Side-chain swaps in a nanobody against a Campylobacterota nucleotidyltransferase domain

The target was a polymerase beta nucleotidyltransferase domain-containing protein from Campylobacterota.

Target sequence: MRLQRSEIDIIKSTLHEIIDDAKIFLFGSRTDDTKKGGDIDLFVQTRKSITLKDELKILSRMELRGIGRKIDLIIQTPQTPPQKLFETILKEGILL

Starting nanobody, numbered sequentially: QVQLVETGGGLVQTGGSLRLSCKASGRTDDSAIMGWFRQAPGKERDFVAKIGSSGGGTTYADSVKGRFTISRDNASNMVYLLMNNLKPEDTAVYYCAARSPYTRNDDSPAYYRYWGQGTQVTVSS

Folding the sequences together gives this model.
């Protein structure tokens, strides 16, 4: 896992403030550190409807609370069309 | 709630043109990125084009550059895709979609929250 414990704590607490039923997965290839950007790749499953404003709140709070890396956030709700990427993340991702 | 409704699909001959329209209704984020995707039978949704909310750059899939033009009219909450010089390979269901501008700028459909029902475009030889 490529996250420090402090980063994990910020991610989990911040997401759960807005999406209290969130299941949070860390994903990305083993070679992510060799790519430009070095983003934190997060996949969130929820049964709640999430607005674009909710996404902004989540991302801005994480940044303000000390996440210095860019966050790549994918949110699956019941209205989200199925995609093969989600299956891969659920099989290979790390549940936080 | 945001609802997206596409219109303007249809049957057109190779070399022809179509303009797709997407009406966004309900409360949309003022800064939302709007995009077009397409899906051929048995395939995943492929990125076509996207446009930022205000002065943001347009981005096109390589396969449509120079032929397709995305535009938006925020006063009417409309997004358009002008498709020129259509080819049989452009045959697909075309979807309008919306996403947050606050995450990684990626062309994957995974980053789009809201989707329309789609409109069929068929390009005959």
């Amino acid at each position: 896992m490529r996250l420090q414990r402090s980063e994990i704590d910020i991610i989990k607490s911040t997401l759960h403030e807005i999406i209290d039923d969130a299941k949070i997965f860390l994903f990305g290839s083993r070679t992510d550190d060799t790519k430009k950007g070095g983003d934190i790749d997060l996949f969130v499953q929820t049964r709640k409807s999430i607005t674009l404003k909710d996404e902004l709140k989540i991302l801005s709070r994480m940044e303000l609370r000390g996440i210095g890396r860019k966050i790549d956030l994918i949110i699956q709700t019941p209205q989200t069309p199925p995609q093969k990427l989600f299956e891969t993340i659920l099989k290979e991702g790390i549940l936080l | 709630q945001v609802q997206l409704v596409e219109t303007g699909g249809g049957l057109v001959q190779t070399g022809g043109s179509l303009r797709l329209s997407c009406k966004a209704s309900g409360r949309t984020d003022d800064s939302a990125i709007m995009g077009w995707f397409r899906q051929a039978p048995g395939k995943e949704r492929d990125f076509v084009a996207k446009i930022g909310s205000s002065g943001g750059g347009t981005t096109y899939a390589d396969s449509v550059k120079g032929r397709f033009t995305i535009s938006r009219d925020n006063a009417s909450n409309m997004v358009y895709l002008l498709m020129n010089n259509l080819k049989p390979e452009d045959t697909a269901v075309y979807y309008c979609a919306a996403r947050s501008p606050y995450t990684r700028n990626d062309d994957s459909p995974a980053y789009y929250r809201y989707w329309g029902q789609g409109t069929q475009v068929t390009v005959s030889s």

All structures and effects on binding were computed from a model's assessment of the interface, and none was measured.

1. The first step was Ser100→Phe, in the binder's CDR3 loop, where the serine rested against Glu55 on a target helix. With this swap, the binder was predicted to grip the target worse. The model could not place it reliably, perhaps because the ring was too bulky for the site. The starting sequence remained the working design.

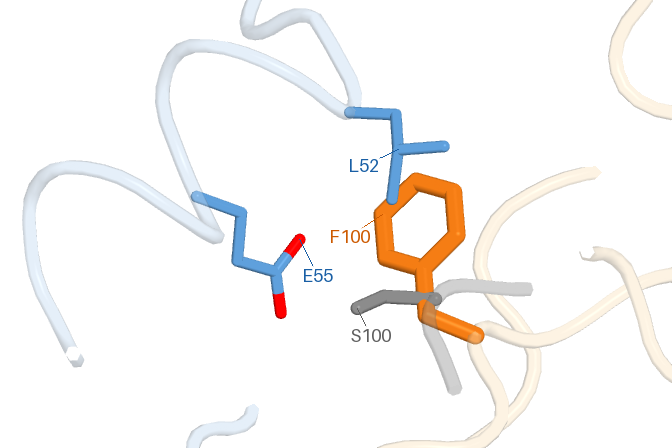
Ser100→Phe, with the old side chain in gray, the new one in orange, and target residues Leu52 and Glu55 in blue. These views use one predicted model apiece and draw its polar contacts as dashes; only those that persist from model to model count as bonds in the text.

2. Tyr102→Glu put an acid in place of a CDR3 ring that lay against target Leu56. The computed call was no real difference. Glutamate still reached Leu56, suggesting that its carbon stem could stand in for the ring there. Tyr102 stayed.

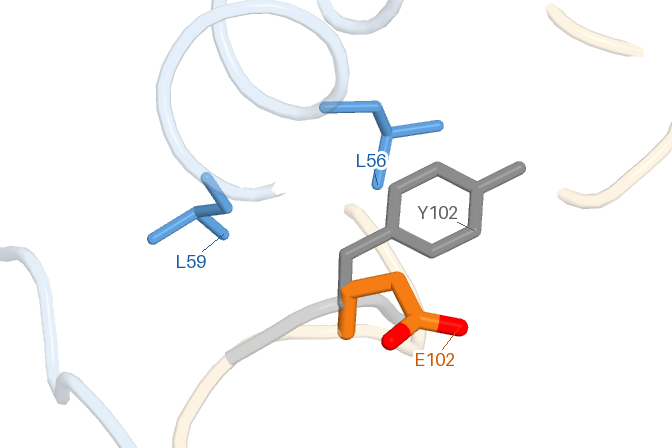
Tyr102→Glu beside target Leu56 and Leu59.

3. Arg113→Ser shortened a CDR3 residue that touched target Leu52 and Ile75 and formed a salt bridge with Glu55. This variant was a weaker predicted binder than the working design and was dropped. No dependable binding arrangement emerged, plausibly because serine offered neither arginine's charge nor its reach.

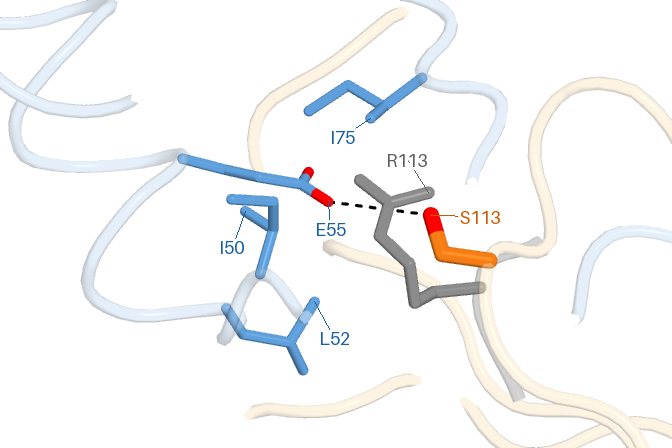
Arg113→Ser with target Ile50, Leu52, Glu55 and Ile75.

4. Ser100→Thr added a methyl group to the side chain next to target Glu55. The variant's modelled binding paralleled that of the working design. Threonine kept the Glu55 contact, while binder Ser108 and Tyr114 gained hydrogen bonds to target Gln83 and the Leu52 backbone, respectively. Another small hydroxyl residue seemed acceptable here, but the swap was not adopted.

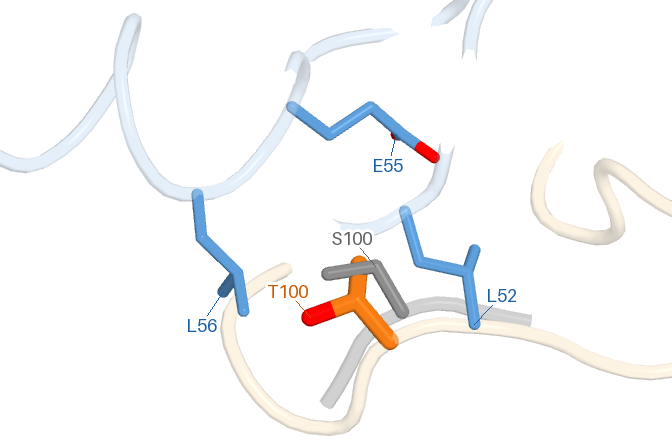
Ser100→Thr near target Leu52, Glu55 and Leu56.

5. Ser100→Lys placed a long, positive side chain where serine met target Glu55. In the model, it rendered the binder less sticky toward the target. The complex was too uncertain to read contacts from, but crowding may have outweighed any attraction to the glutamate. Serine was retained.

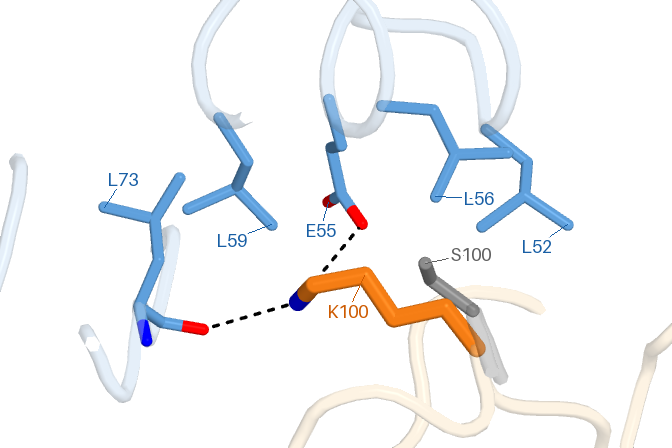
Ser100→Lys with target Leu52, Glu55, Leu56, Leu59 and Leu73.

6. Arg113→Trp exchanged the arginine that paired with target Glu55, and lay along Leu52 and Ile75, for a large aromatic residue. With tryptophan, the binder was expected to hold the target less well. It found no convincing position, which suggested that bulk could not replace a flexible, charged partner for Glu55. Arg113 remained.

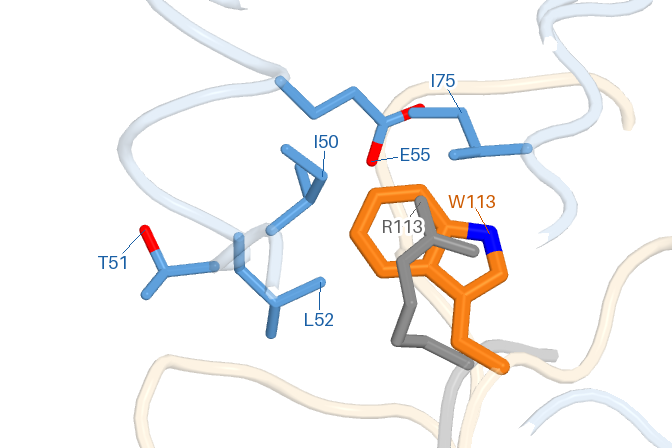
Arg113→Trp among target Ile50, Thr51, Leu52, Glu55 and Ile75.

7. Ala110→Thr enlarged a CDR3 residue that touched target Ile74 and Phe86 and made a backbone hydrogen bond with Gln83. The prediction was essentially no change. The binder shifted, and threonine kept Ile74 and the Gln83 bond while trading Phe86 for Leu85. It apparently exchanged hydrophobic contacts without adding much, and was not kept.

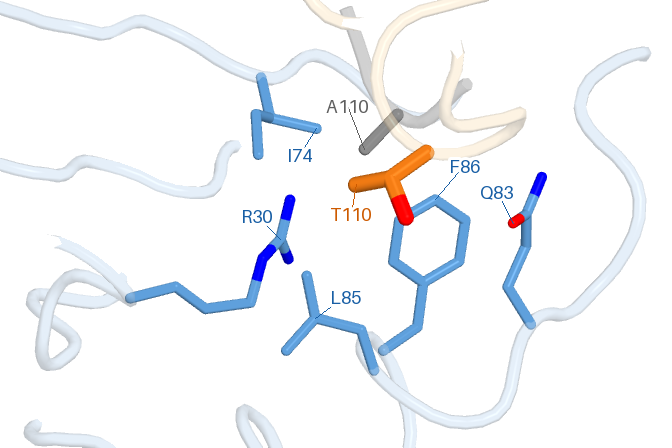
Ala110→Thr with target Arg30, Ile74, Gln83, Leu85 and Phe86.

8. Tyr102→Ile replaced the ring on target Leu56 with a branched aliphatic group. This variant was computed to be about as effective a binder as the working design. Isoleucine touched both Leu56 and Leu59, so this face of the target helix did not seem to require an aromatic partner. The working design was unchanged.

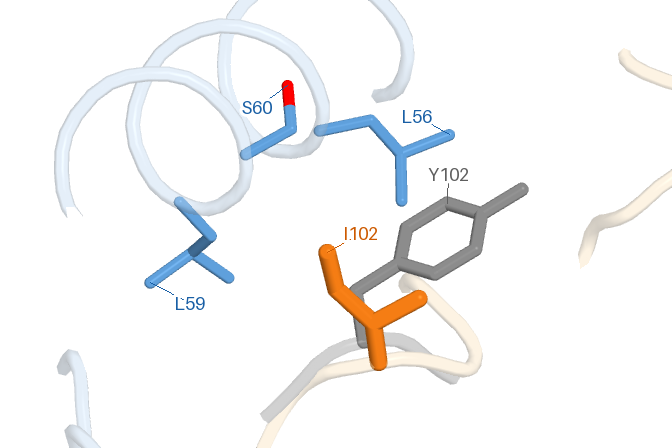
Tyr102→Ile beside target Leu56, Leu59 and Ser60.

9. Ala110→Leu put a longer hydrocarbon where alanine's methyl met target Ile74 and Phe86. The variant's predicted binding outperformed that of the working design. Leucine kept both neighbours and reached target Phe27, Leu85 and Ile89, probably filling a hydrophobic hollow that alanine had left partly empty. The binder shifted, losing this residue's backbone bond with target Gln83 but gaining hydrogen bonds from its Val2 and Ser100 to target Gln79 and Glu55, respectively. Leu110 was carried forward.

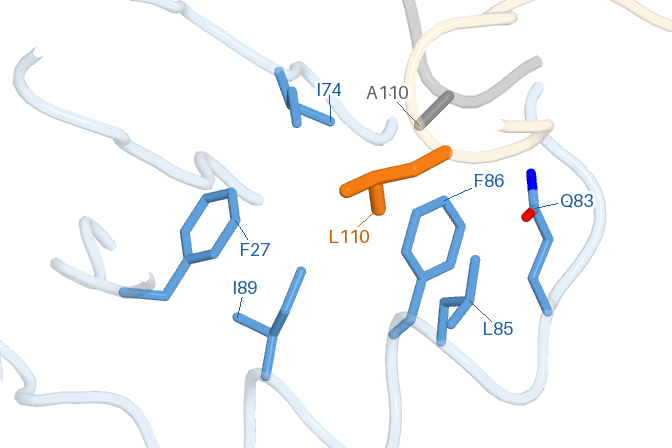
Ala110→Leu with target Phe27, Ile74, Gln83, Leu85, Phe86 and Ile89.

10. Asn105→Asp introduced a negative charge at a CDR3 position with no lasting target contact. It left the modelled binder about as sticky as before. Aspartate did not engage the target either, which probably explained the indifference. Asn105 stayed.

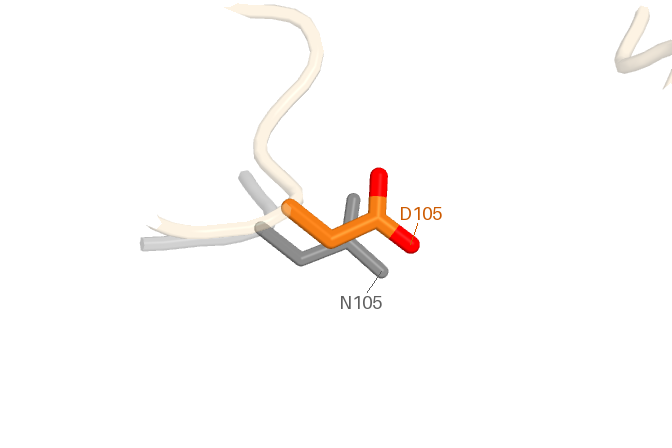
Asn105→Asp, with no target residue near enough to draw.

11. Tyr102→Ser removed a ring that, in the Leu110 working design, spread across target Leu52, Glu55, Leu56 and Leu59. With serine, the predicted grip was far worse, and no trustworthy complex formed. Glutamate and isoleucine had been tolerated, though before the binder shifted, so the likely requirement was enough side chain to cover the leucines. The swap was discarded.

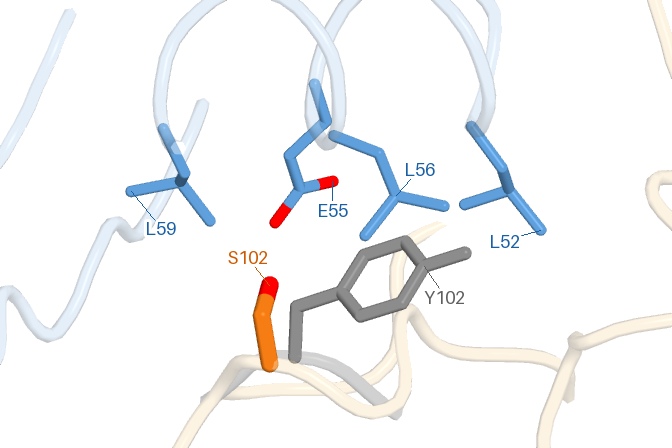
Tyr102→Ser beside target Leu52, Glu55, Leu56 and Leu59.

12. Asp106→Ser removed a charge from a CDR3 residue that made no consistent contact with the target. The computed call was better binding. Serine made no such contact either, so the contacts did not explain the gain. Altered loop shape or less repulsion from acidic target residues were possibilities. Ser106 joined Leu110 in the working design.

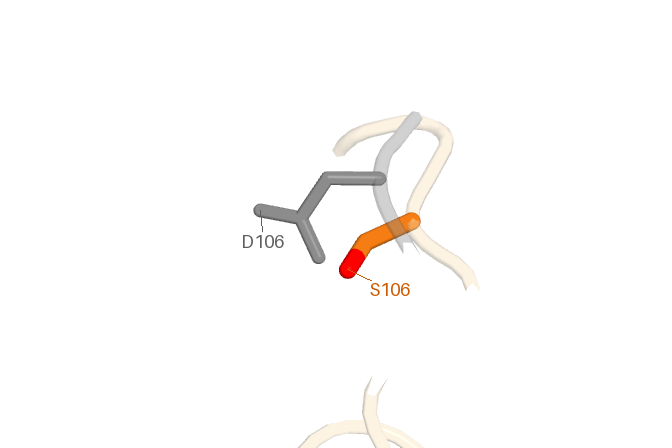
Asp106→Ser, with no target residue near enough to draw.

13. Ser100→Asp replaced a hydroxyl that now hydrogen-bonded to target Glu55. The variant was a far weaker predicted binder than the working design and was set aside. Its placement was unresolved, but a carboxylate next to Glu55 would be expected to turn a hydrogen bond into repulsion.

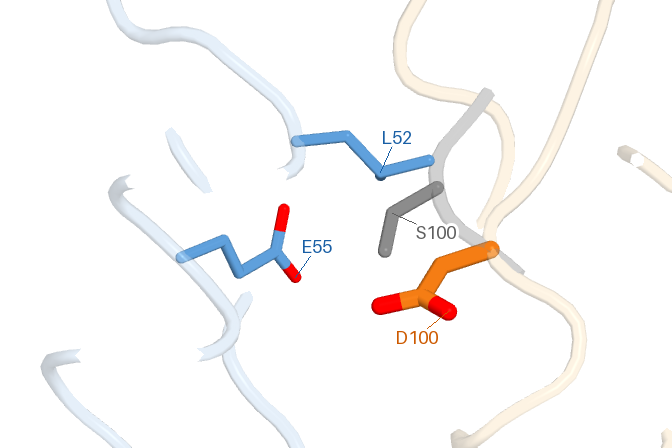
Ser100→Asp near target Leu52 and Glu55.

14. Tyr114→Trp enlarged a CDR3 aromatic that touched target Gln79 and hydrogen-bonded to the Ile50 backbone. The variant's modelled binding surpassed that of the working design. Tryptophan lay against target Leu52 instead, while binder Asp29 lost its contact with that leucine and binder Tyr102 gained a backbone hydrogen bond with target Lys70. The broad indole probably made a better cover for Leu52. Trp114 was carried forward.

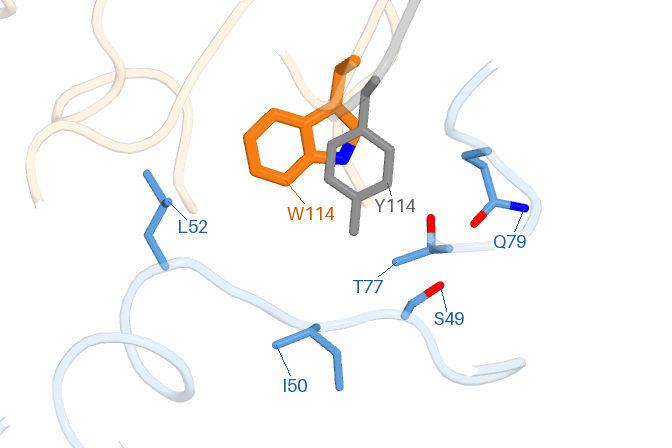
Tyr114→Trp with target Ser49, Ile50, Leu52, Thr77 and Gln79.

15. Tyr111→Asn put a small amide in place of a CDR3 ring resting on Ile74, in a target strand. The swap made the binder far less sticky in the prediction. Asparagine only grazed Ile74, and binder Gln1, Tyr102 and Thr103 lost their respective contacts with target Gln79, Lys70 and Asp72. The ring may have braced the loop as well as covering Ile74. Tyr111 stayed.

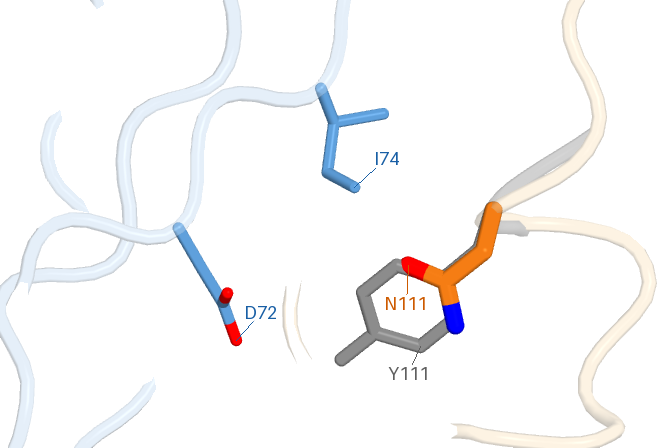
Tyr111→Asn beside target Asp72 and Ile74.

16. Trp114→Leu substituted a smaller hydrophobic group for the indole on target Leu52. With leucine, the binder was predicted to grip far worse. The new residue still touched Leu52 and some contacts appeared elsewhere, but binder Pro101 left Leu52 and binder Ser100 lost its hydrogen bond to target Glu55. A large ring was probably needed to seat the neighbouring loop. Trp114 was retained.

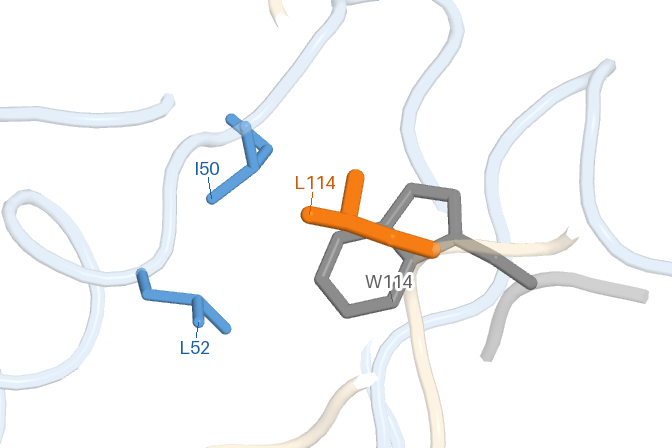
Trp114→Leu near target Ile50 and Leu52.

The best design combined Ala110→Leu, Asp106→Ser and Tyr114→Trp. It was predicted to bind far better than the starting nanobody, with a confidently modelled interface.

Final sequence: QVQLVETGGGLVQTGGSLRLSCKASGRTDDSAIMGWFRQAPGKERDFVAKIGSSGGGTTYADSVKGRFTISRDNASNMVYLLMNNLKPEDTAVYYCAARSPYTRNSDSPLYYRWWGQGTQVTVSS

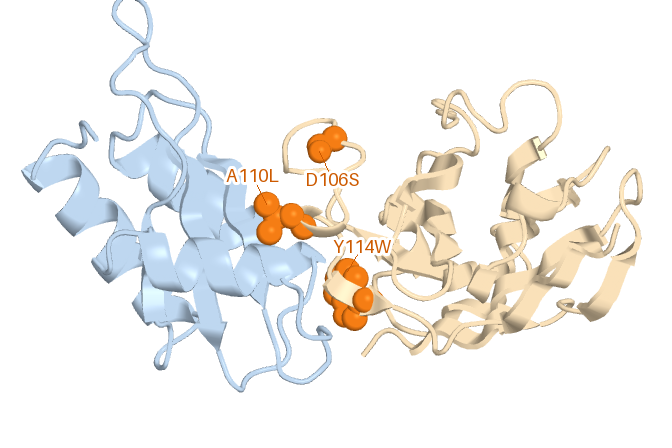
The whole final complex, with the target in pale blue, the binder in pale orange and the side chains changed from the start as orange spheres.

The predictions favored an interface carried mainly by CDR3. On the binder, they preferred leucine at 110 for the hollow lined by target Phe27, Ile74, Leu85, Phe86 and Ile89, tyrosine at 111 over Ile74, and tryptophan at 114 over Leu52. Binder position 102 suited a sizeable side chain against target Leu56 and Leu59.

Around target Glu55, they favored a small, neutral hydroxyl residue at binder position 100 and arginine at 113. Binder Arg104 formed modelled salt bridges with target Asp39, Asp41 and Asp72, although no swap tested it. Serine was preferred to aspartate at binder position 106, for reasons that stayed unclear. The predictions argued against bulk or either charge at 100, losing the arginine at 113, small polar residues at 102 or 111, and trading the ring at 114 for leucine.